Substitutions in a minibinder against a leucine-rich repeat protein

The target is a leucine-rich repeat (LRR) protein from Halanaerobacter jeridensis.

Target sequence: MRNLDLEENQITDVATLFFDLTELEKLRLDNNRIRSISGVAEESKLKKLFLHDNNLSSLDLRGFPNVWDVSLENNELSTINLDGFSGALIISAYNNNLTSTAGFKLSQKIHLGKLSLAENKISNIEGLRDLENLEIIDLRNNLVSDITGLSNLPSLETLSLYYNRLTNIDVLLKFDQLETVYLYGNPDLITNDDKTYDETFYPRSQAREVIETLKSRGVMVSFEIVNPY

Starting binder sequence: GELTPEQVQYATDLVAPMFPMMGLTPDSDPEDLDELRRRVEDSVRRQFPDLSEDQREQVRQLISDTLDRLLEQERRQ

The two are predicted to dock like this:
């Protein structure tokens, strides 16, 4: 058996089931009522794990080195230990209760290309560094103010930061591969442009300087709400 | 009533980055594209919980139009 589809089944507890199914490559447990899931499976061939739309408050799974696609969105996670998913390329954990990335153990995730942490309560992103293949980060709808923790991300192409608490965006200038950044909905970010009022010149803010520099490099920067009509 | 510019921008700005995040291509099955539409709509409704049913229908149409434009653009490449 390579695939096991148990989605939408009112399941509440899954403690040891996975570890007897060593030939399993895909497991769908999405859309259940799972509150806890634990275990270690050193011989697991699992490649895809769907746990989205449950009631998980924490995740403690070890020994899943072949899982490359992890779906955890729409739970109640306040903590995640991702150390058990050493080969992950895609991690989706949007719409949870996470407050920090420091516990994610991402420093060993050199293959990670796409990470969604949208719609959490994250304020500390110190764990999002040294990820050489990371192309897409979605941090929309969080509580992030300091993004200097986004360091050594040479492949970063898309960064979604809208609806946060940003105060400084200077670090965005360091992302040589950046193609798109979303910045609107950051009320603490001062982005005034040059203007004249009563013959007094008001110089543009530092954040505006960054935005215009990024635009001059061909980066799509979404920071203003545009009336489509 | 009509959607505000902010509501329009929120919905349209989710489609393009979510497409590759979900591993989708122009050749993806219709059911996978429907899942993208559902996820975007759900996110819009969480951000703007007071939308009327007319406004929710406008959101669904906006998402579909945006996705159709994205797919047309991707097929040219």
């Amino acid at each position: 058996m390579r695939n096991l589809d148990l989605e939408e089944n009112q399941i509440t507890d899954v403690a040891t089931l996975f570890f007897d199914l060593t030939e399993l490559e895909k497991l769908r447990l999405d859309n259940n009522r799972i509150r806890s899931i634990s275990g270690v499976a050193e011989e697991s061939k699992l490649k895809k794990l769907f746990l989205h739309d449950n009631n998980l408050s924490s995740l403690d799974l070890r020994g899943f080195p072949n899982v490359w696609d992890v779906s955890l969105e729409n739970n109640e996670l306040s903590t995640i230990n991702l150390d058990g998913f050493s080969g992950a390329l895609i991690i989706s954990a949007y719409n949870n209760n996470l407050t920090s990335t420091a516990g994610f153990k991402l420093s060993q995730k050199i293959h990670l290309g796409k990470l969604s942490l949208a719609e959490n309560k994250i304020s500390n992103i110190e764990g999002l560094r040294d990820l050489e293949n990371l192309e897409i980060i979605d941090l929309r709808n969080n509580l992030v103010s300091d993004i200097t923790g986004l360091s050594n991300l040479p492949s970063l192409e898309t960064l979604s930061l809208y609806y946060n608490r940003l105060t400084n965006i200077d670090v965005l200038l360091k992302f040589d591969q950046l193609e798109t950044v979303y910045l609107y909905g950051n009320p603490d970010l001062i982005t005034n442009d040059d203007k004249t009022y009563d013959e007094t010149f008001y110089p543009r803010s530092q954040a505006r300087e960054v935005i215009e520099t990024l635009k001059s490099r061909g980066v799509m920067v979404s920071f203003e709400i545009v009336n489509p009509y | 009533g009509e959607l505000t510019p902010e509501q329009v921008q929120y919905a349209t700005d989710l489609v393009a980055p979510m497409f590759p995040m979900m591993g989708l291509t122009p050749d993806s099955d219709p059911e996978d594209l429907d899942e993208l539409r559902r996820r975007v709509e759900d996110s819009v409704r969480r951000q703007f919980p007071d939308l009327s049913e007319d406004q929710r229908e406008q959101v669904r149409q906006l998402i579909s139009d945006t996705l159709d434009r994205l797919l047309e653009q991707e097929r040219r490449q």

All structures and binding outcomes here come from prediction, and none has been measured.

Step 1. Met21→Phe, in the binder's first helix, leaves predicted binding about the same, and the starting design remains the running best. The phenylalanine ring lies against target Lys114, Leu115, Ser116 and Ile136, just as methionine does. This patch appears to accept either a flexible or an aromatic hydrophobic side chain of about this size.

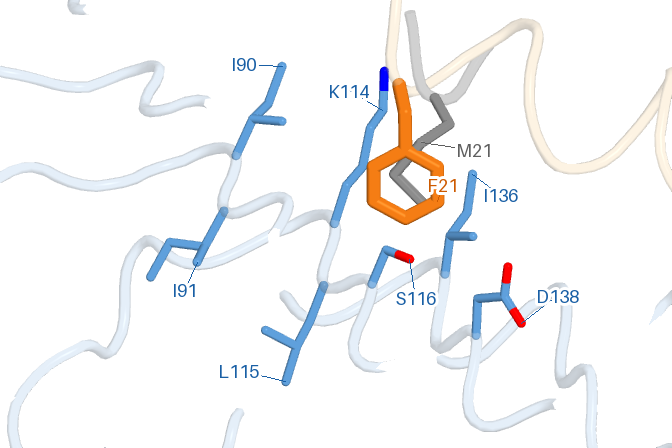
Met21→Phe, with the old side chain in gray, the new one in orange and target residues, including Lys114, Leu115, Ser116 and Ile136, in blue. These views use one predicted model apiece and draw its polar contacts as dashes; only those that persist from model to model count as bonds in the text.

Step 2. With Arg46→Met and Gln47→Leu, both in the second helix, the design is predicted to bind more weakly. Methionine still reaches target Asn95 and Glu119 but cannot form arginine's salt bridge with the glutamate. Leucine rests against target Tyr163, which glutamine only grazed. Although binder Glu31 gains a salt bridge to target Arg28, losing the one at Glu119 is a plausible cause; the two substitutions are not tested separately.

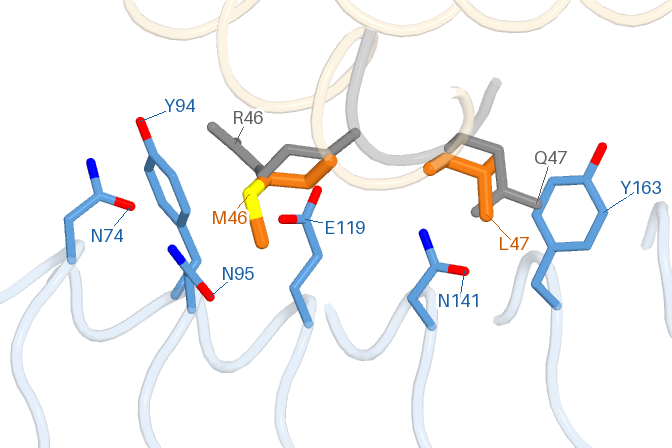
Arg46→Met and Gln47→Leu beside target Asn95, Glu119, Asn141 and Tyr163.

Step 3. The predicted effect of Asp13→Leu, in the first helix, is negative. Leucine keeps the contact with target Tyr182 and adds target Tyr162, but gives up the hydrogen bond to target Ser222. Binder Gln9 loses its bond to that serine too. The polar network seems to be worth more here than extra hydrophobic contact.

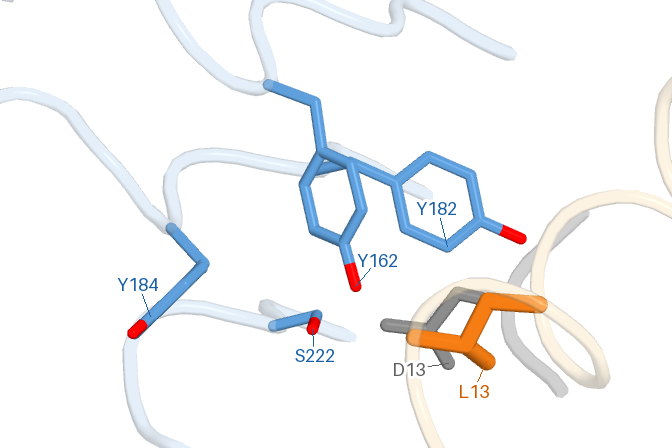
Asp13→Leu among target Tyr162, Tyr182, Tyr184 and Ser222.

Step 4. Leu14→Ala in the first helix and Phe48→Met in a loop together have a strongly negative predicted effect. In the running best, Leu14 leans on target Arg140 and Phe48 just reaches target Tyr163. The variant cannot be placed reliably on the target, so its contacts are unknown. Alanine may leave a gap beside the arginine, but either substitution could be responsible.

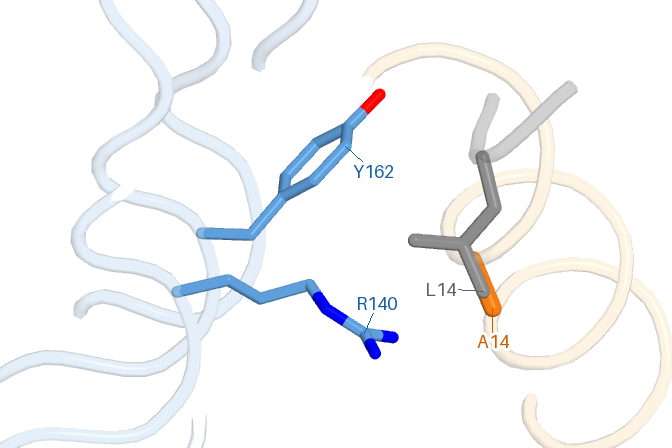
Leu14→Ala near target Arg140 and Tyr162.

Step 5. With Arg39→Gln and Arg46→Glu in the second helix, the design is predicted to bind far more weakly. The arginines formed salt bridges with target Glu73 and Glu119, respectively, and the variant has no dependable bound arrangement. Reversing the charge opposite Glu119 would be expected to cause repulsion, though its share of the loss is uncertain.

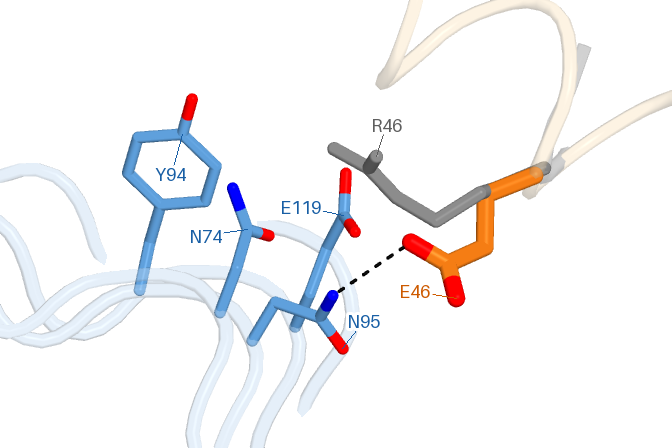
Arg46→Glu near target Asn74, Tyr94, Asn95 and Glu119.

Step 6. Tyr10→Trp in the first helix, paired with Ser43→Asp in the second, makes predicted binding much weaker. The tyrosine hydrogen-bonded to target Arg140 and Asn141 and lay against target Tyr162 and Tyr163, while the serine bonded to target Glu119 and Arg140. The new complex is too uncertain to read. Tryptophan may be too bulky, or aspartate, which lacks serine's hydroxyl donor, may repel Glu119.

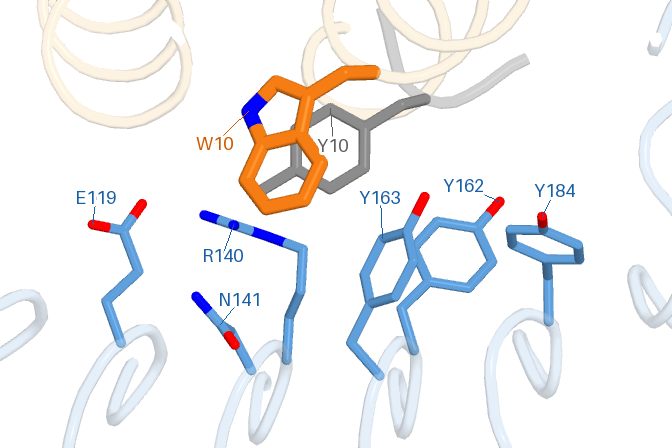
Tyr10→Trp beside target Arg140, Asn141, Tyr162 and Tyr163.

Step 7. For Met21→Val in the first helix with Gln47→Leu in the second, the predicted effect is strongly negative. Valine retains target Ser116 but loses Lys114, Leu115 and Ile136, while leucine again meets target Tyr163. Since phenylalanine covers the whole patch and is tolerated, valine is probably too short. Gln47→Leu also appears in step 2, however, and may contribute to both losses.

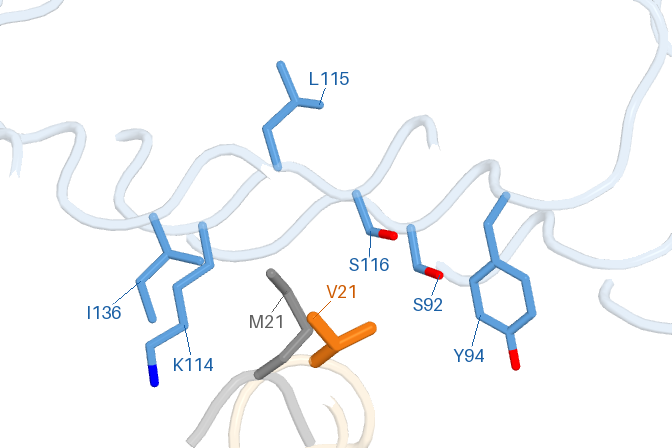
Met21→Val facing target Lys114, Leu115, Ser116 and Ile136.

Step 8. The design carrying Gln9→Asn in the first helix and Ser43→Asp in the second is predicted to bind far more weakly. No trustworthy placement emerges. Asparagine is one methylene shorter and may miss glutamine's hydrogen bonds to target Ser222 and the backbone of target Glu224 and Val226. Ser43→Asp is shared with step 6, which casts suspicion on it without isolating it.

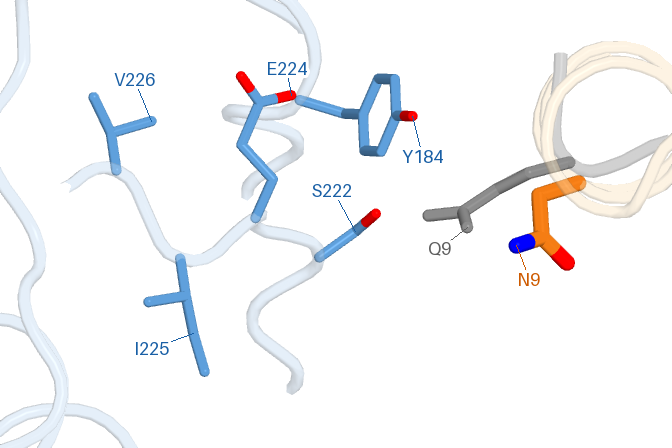
Gln9→Asn near target Tyr184, Ser222, Glu224, Ile225 and Val226.

Step 9. With Arg39→Asn in the second helix, the design is predicted to bind more tightly and becomes the running best. The salt bridge to target Glu73 gives way to a hydrogen bond with target Tyr94. A short amide may suit the spot because it gives up less freedom on binding than a long arginine. The old salt bridge appears dispensable, which hints that Arg46→Glu matters more in step 5.

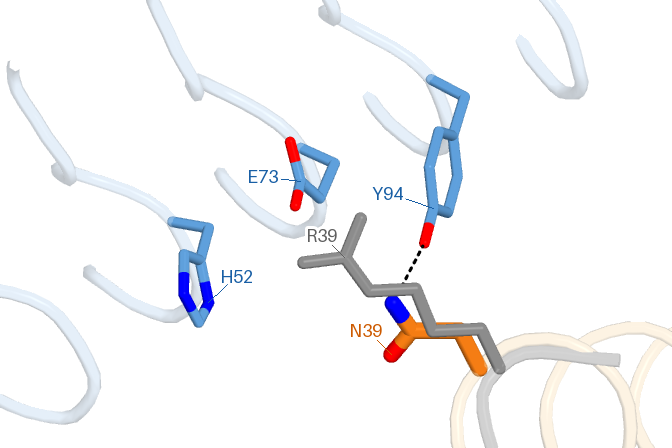
Arg39→Asn beside target His52, Glu73 and Tyr94.

Step 10. Leu14→Asp, in the first helix, has a large negative predicted effect. Leucine's nonpolar contact with target Arg140 becomes a salt bridge, and binder Asp13 loses a hydrogen bond to target Tyr184. The new charge pair may not repay the cost of stripping water from a carboxylate. Taken with step 4, this suggests that the position needs hydrophobic bulk, even opposite an arginine.

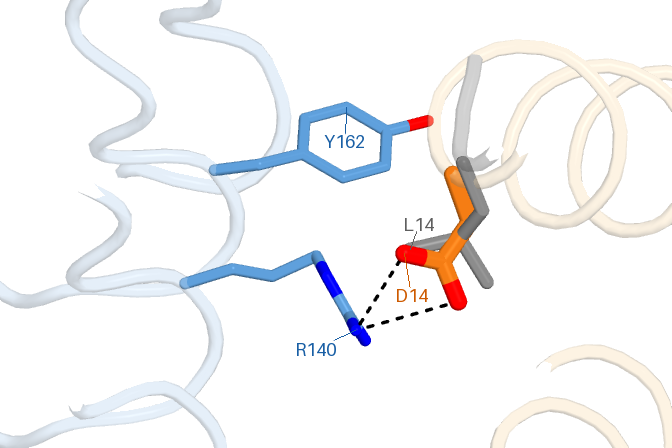
Leu14→Asp next to target Arg140 and Tyr162.

Step 11. Predicted binding is much weaker with Pro5→Phe in the first helix and Phe48→Val in a loop. The new phenylalanine touches target Asn227 as proline did, while valine loses the faint contact with target Tyr163. Binder Glu6 also lets go of target Tyr163 and Ile225, and binder Val8 of target Pro228. Despite gains elsewhere, the start of the first helix seems less well seated, and either substitution could be the cause.

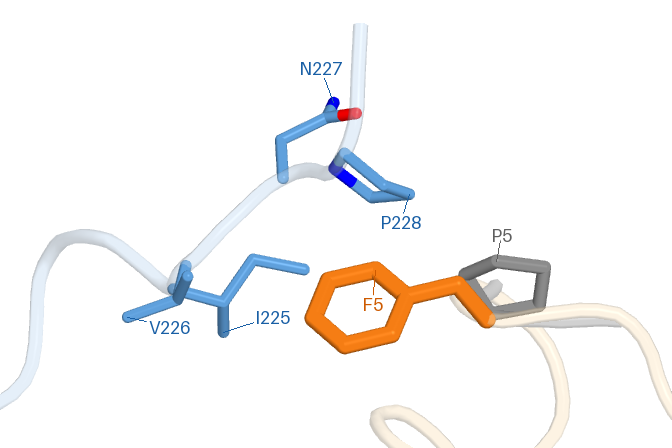
Pro5→Phe near target Ile225, Val226, Asn227 and Pro228, with the old binder laid onto the new pose.

Step 12. Glu6→Arg in the first helix and Glu35→Asp in the second give a design predicted to bind far more weakly. Glu6 hydrogen-bonded to target Tyr163 and rested against target Ile225, whereas arginine only brushes them. Binder Gln9 and Asp13 lose bonds to target Val226 and Tyr184, respectively. Position 35 gives up just a marginal contact with target His52, so the arginine is the likelier cause, though it is not tested alone.

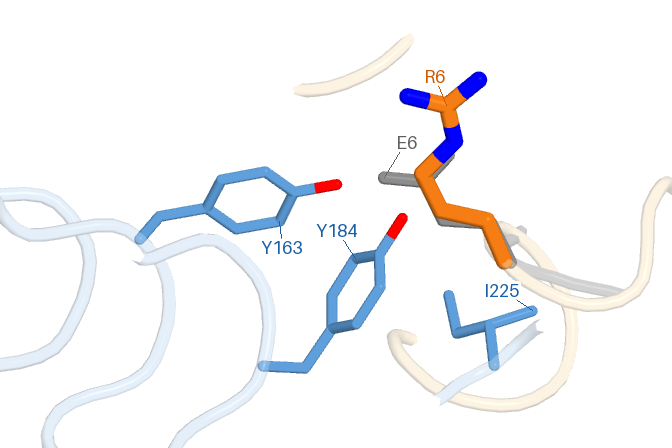
Glu6→Arg beside target Tyr163, Tyr184 and Ile225.

Step 13. The predicted effect of Gln9→Arg, in the first helix, is negative. Arginine stays against target Tyr184 but loses the contact with target Ile225 and the hydrogen bonds to target Ser222 and the Val226 backbone. Binder Glu6, Val8 and Asp13 lose contacts as well. Glutamine's amide can both donate and accept hydrogen bonds, which probably fits this site better than a longer side chain that only donates.

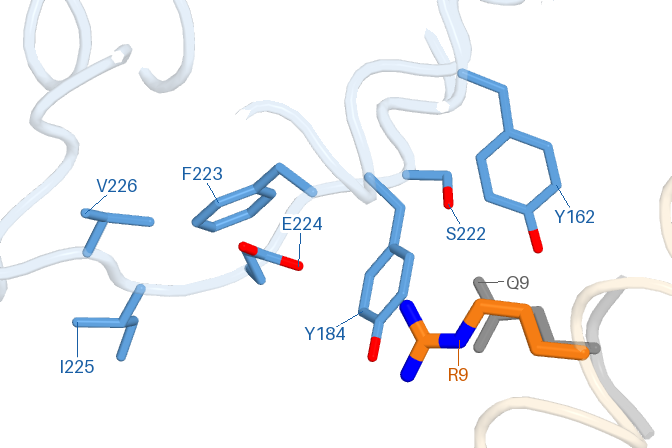
Gln9→Arg among target Tyr184, Ser222, Ile225 and Val226.

Step 14. Pro17→Leu and Pro20→Lys, both in the first helix, have a positive predicted effect and join Asn39 in the running best. Pro17 only skimmed target Tyr182, whereas leucine settles against target Asp138 and Ser160. Pro20 lay against target Lys114 and Ile136; lysine hydrogen-bonds to target Thr180 and, through its backbone, to Lys114. Binder Tyr10 loses its bond to target Arg140. Removing prolines may steady the helix, but the gain cannot be assigned to either substitution.

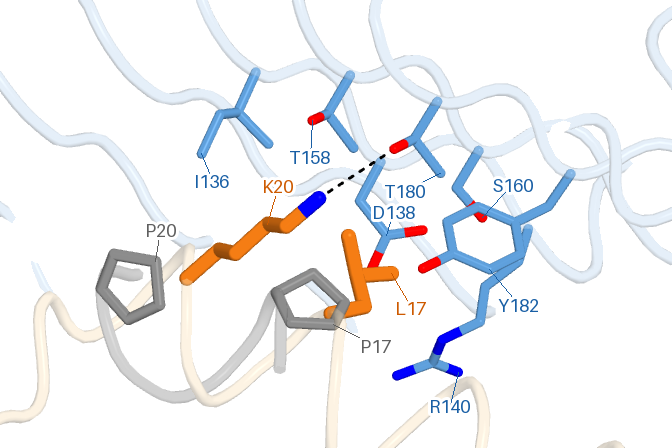
Pro17→Leu and Pro20→Lys facing target Ile136, Asp138, Ser160, Thr180 and Tyr182.

Step 15. Tyr10→Asn, in the first helix, makes no appreciable difference to predicted binding and is not kept. Tyrosine's hydrogen bond to target Asn141 disappears, and its close fit against target Tyr162 and Tyr163 shrinks to glancing contact with these and Tyr184. The contacts do not explain why this costs so little.

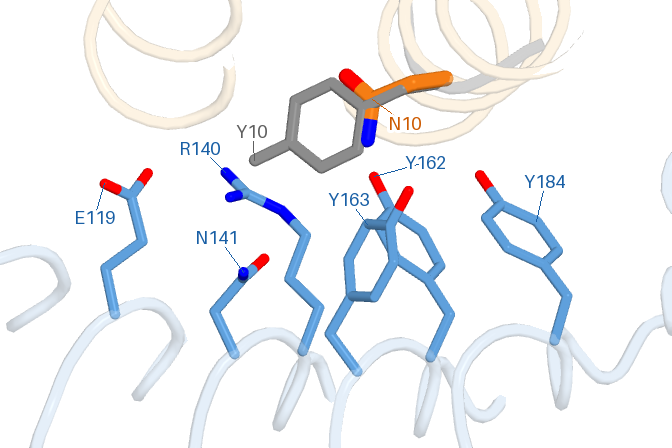
Tyr10→Asn near target Asn141, Tyr162, Tyr163 and Tyr184.

Step 16. With Glu2→Asp, in the binder's N-terminal loop, the predicted effect is neutral and the running best stands. Neither side chain makes lasting contact with the target, and the charge is preserved. Binder Lys20 picks up a hydrogen bond to target Thr158, with no evident benefit.

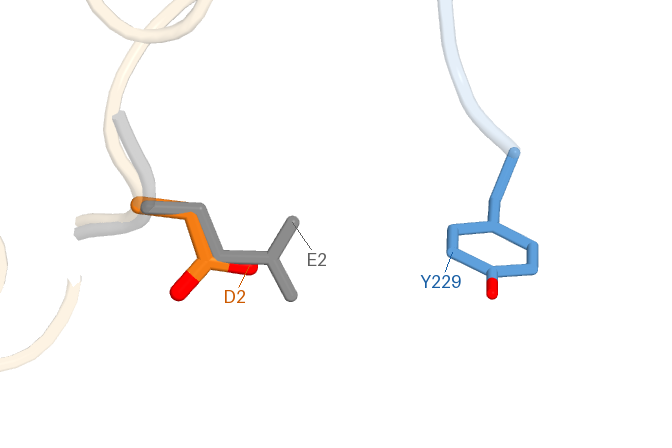
Glu2→Asp shown with target Tyr229.

Step 17. Tyr10→Ser in the first helix and Glu35→Thr in the second leave predicted binding essentially unchanged, and neither is carried forward. Serine, like asparagine, only grazes target Tyr162, Tyr163 and Tyr184. Threonine removes a negative charge close to target Glu73 and forms no steady contact. The effects might cancel, but step 15 suggests that a small polar residue is simply tolerated at position 10.

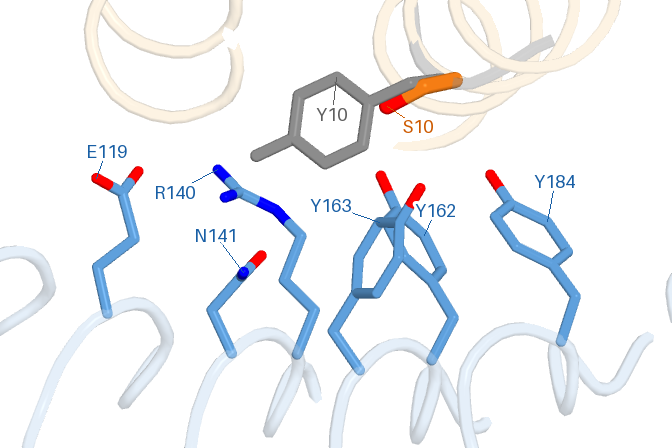
Tyr10→Ser near target Asn141, Tyr162, Tyr163 and Tyr184.

The best design overall comes from step 14 and carries Pro17→Leu, Pro20→Lys and Arg39→Asn. It is predicted to bind far more tightly than the starting design, and its interface is modelled with confidence.

Final binder sequence: GELTPEQVQYATDLVALMFKMMGLTPDSDPEDLDELRRNVEDSVRRQFPDLSEDQREQVRQLISDTLDRLLEQERRQ

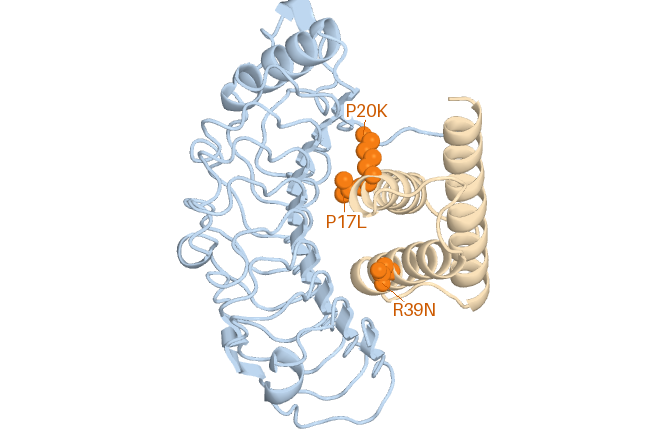
The final complex, with the target in pale blue, the binder in pale orange and the side chains that differ from the start as orange spheres.

The predictions favor a first helix that begins with polar contacts and continues with hydrophobic ones. Binder Gln9 and Asp13 form hydrogen bonds around target Tyr184, Ser222 and the nearby backbone, and binder Glu6 probably supports them at target Tyr163. Farther along, the models prefer leucine at position 14 against target Arg140, and methionine or phenylalanine at 21 over target Lys114 and Ile136. Binder Leu17 and Lys20 are favored as a pair over prolines.

On the second helix, the predictions favor asparagine at 39, facing target Tyr94. Keeping a small hydroxyl at 43 and a positive charge at 46, both directed at target Glu119, also appears favorable, although that evidence comes from paired substitutions. Position 10 accepts small polar residues despite tyrosine's extensive contacts.

The models argue against arginine at 9, leucine at 13 and especially aspartate at 14. Less directly, they disfavor arginine at 6, a short side chain at 21, acids at 43 or 46, leucine at 47 and replacing binder Phe48. A salt bridge alone is a poor guide on this target: predicted binding improves when one is removed at position 39 and falls sharply when one is added at 14.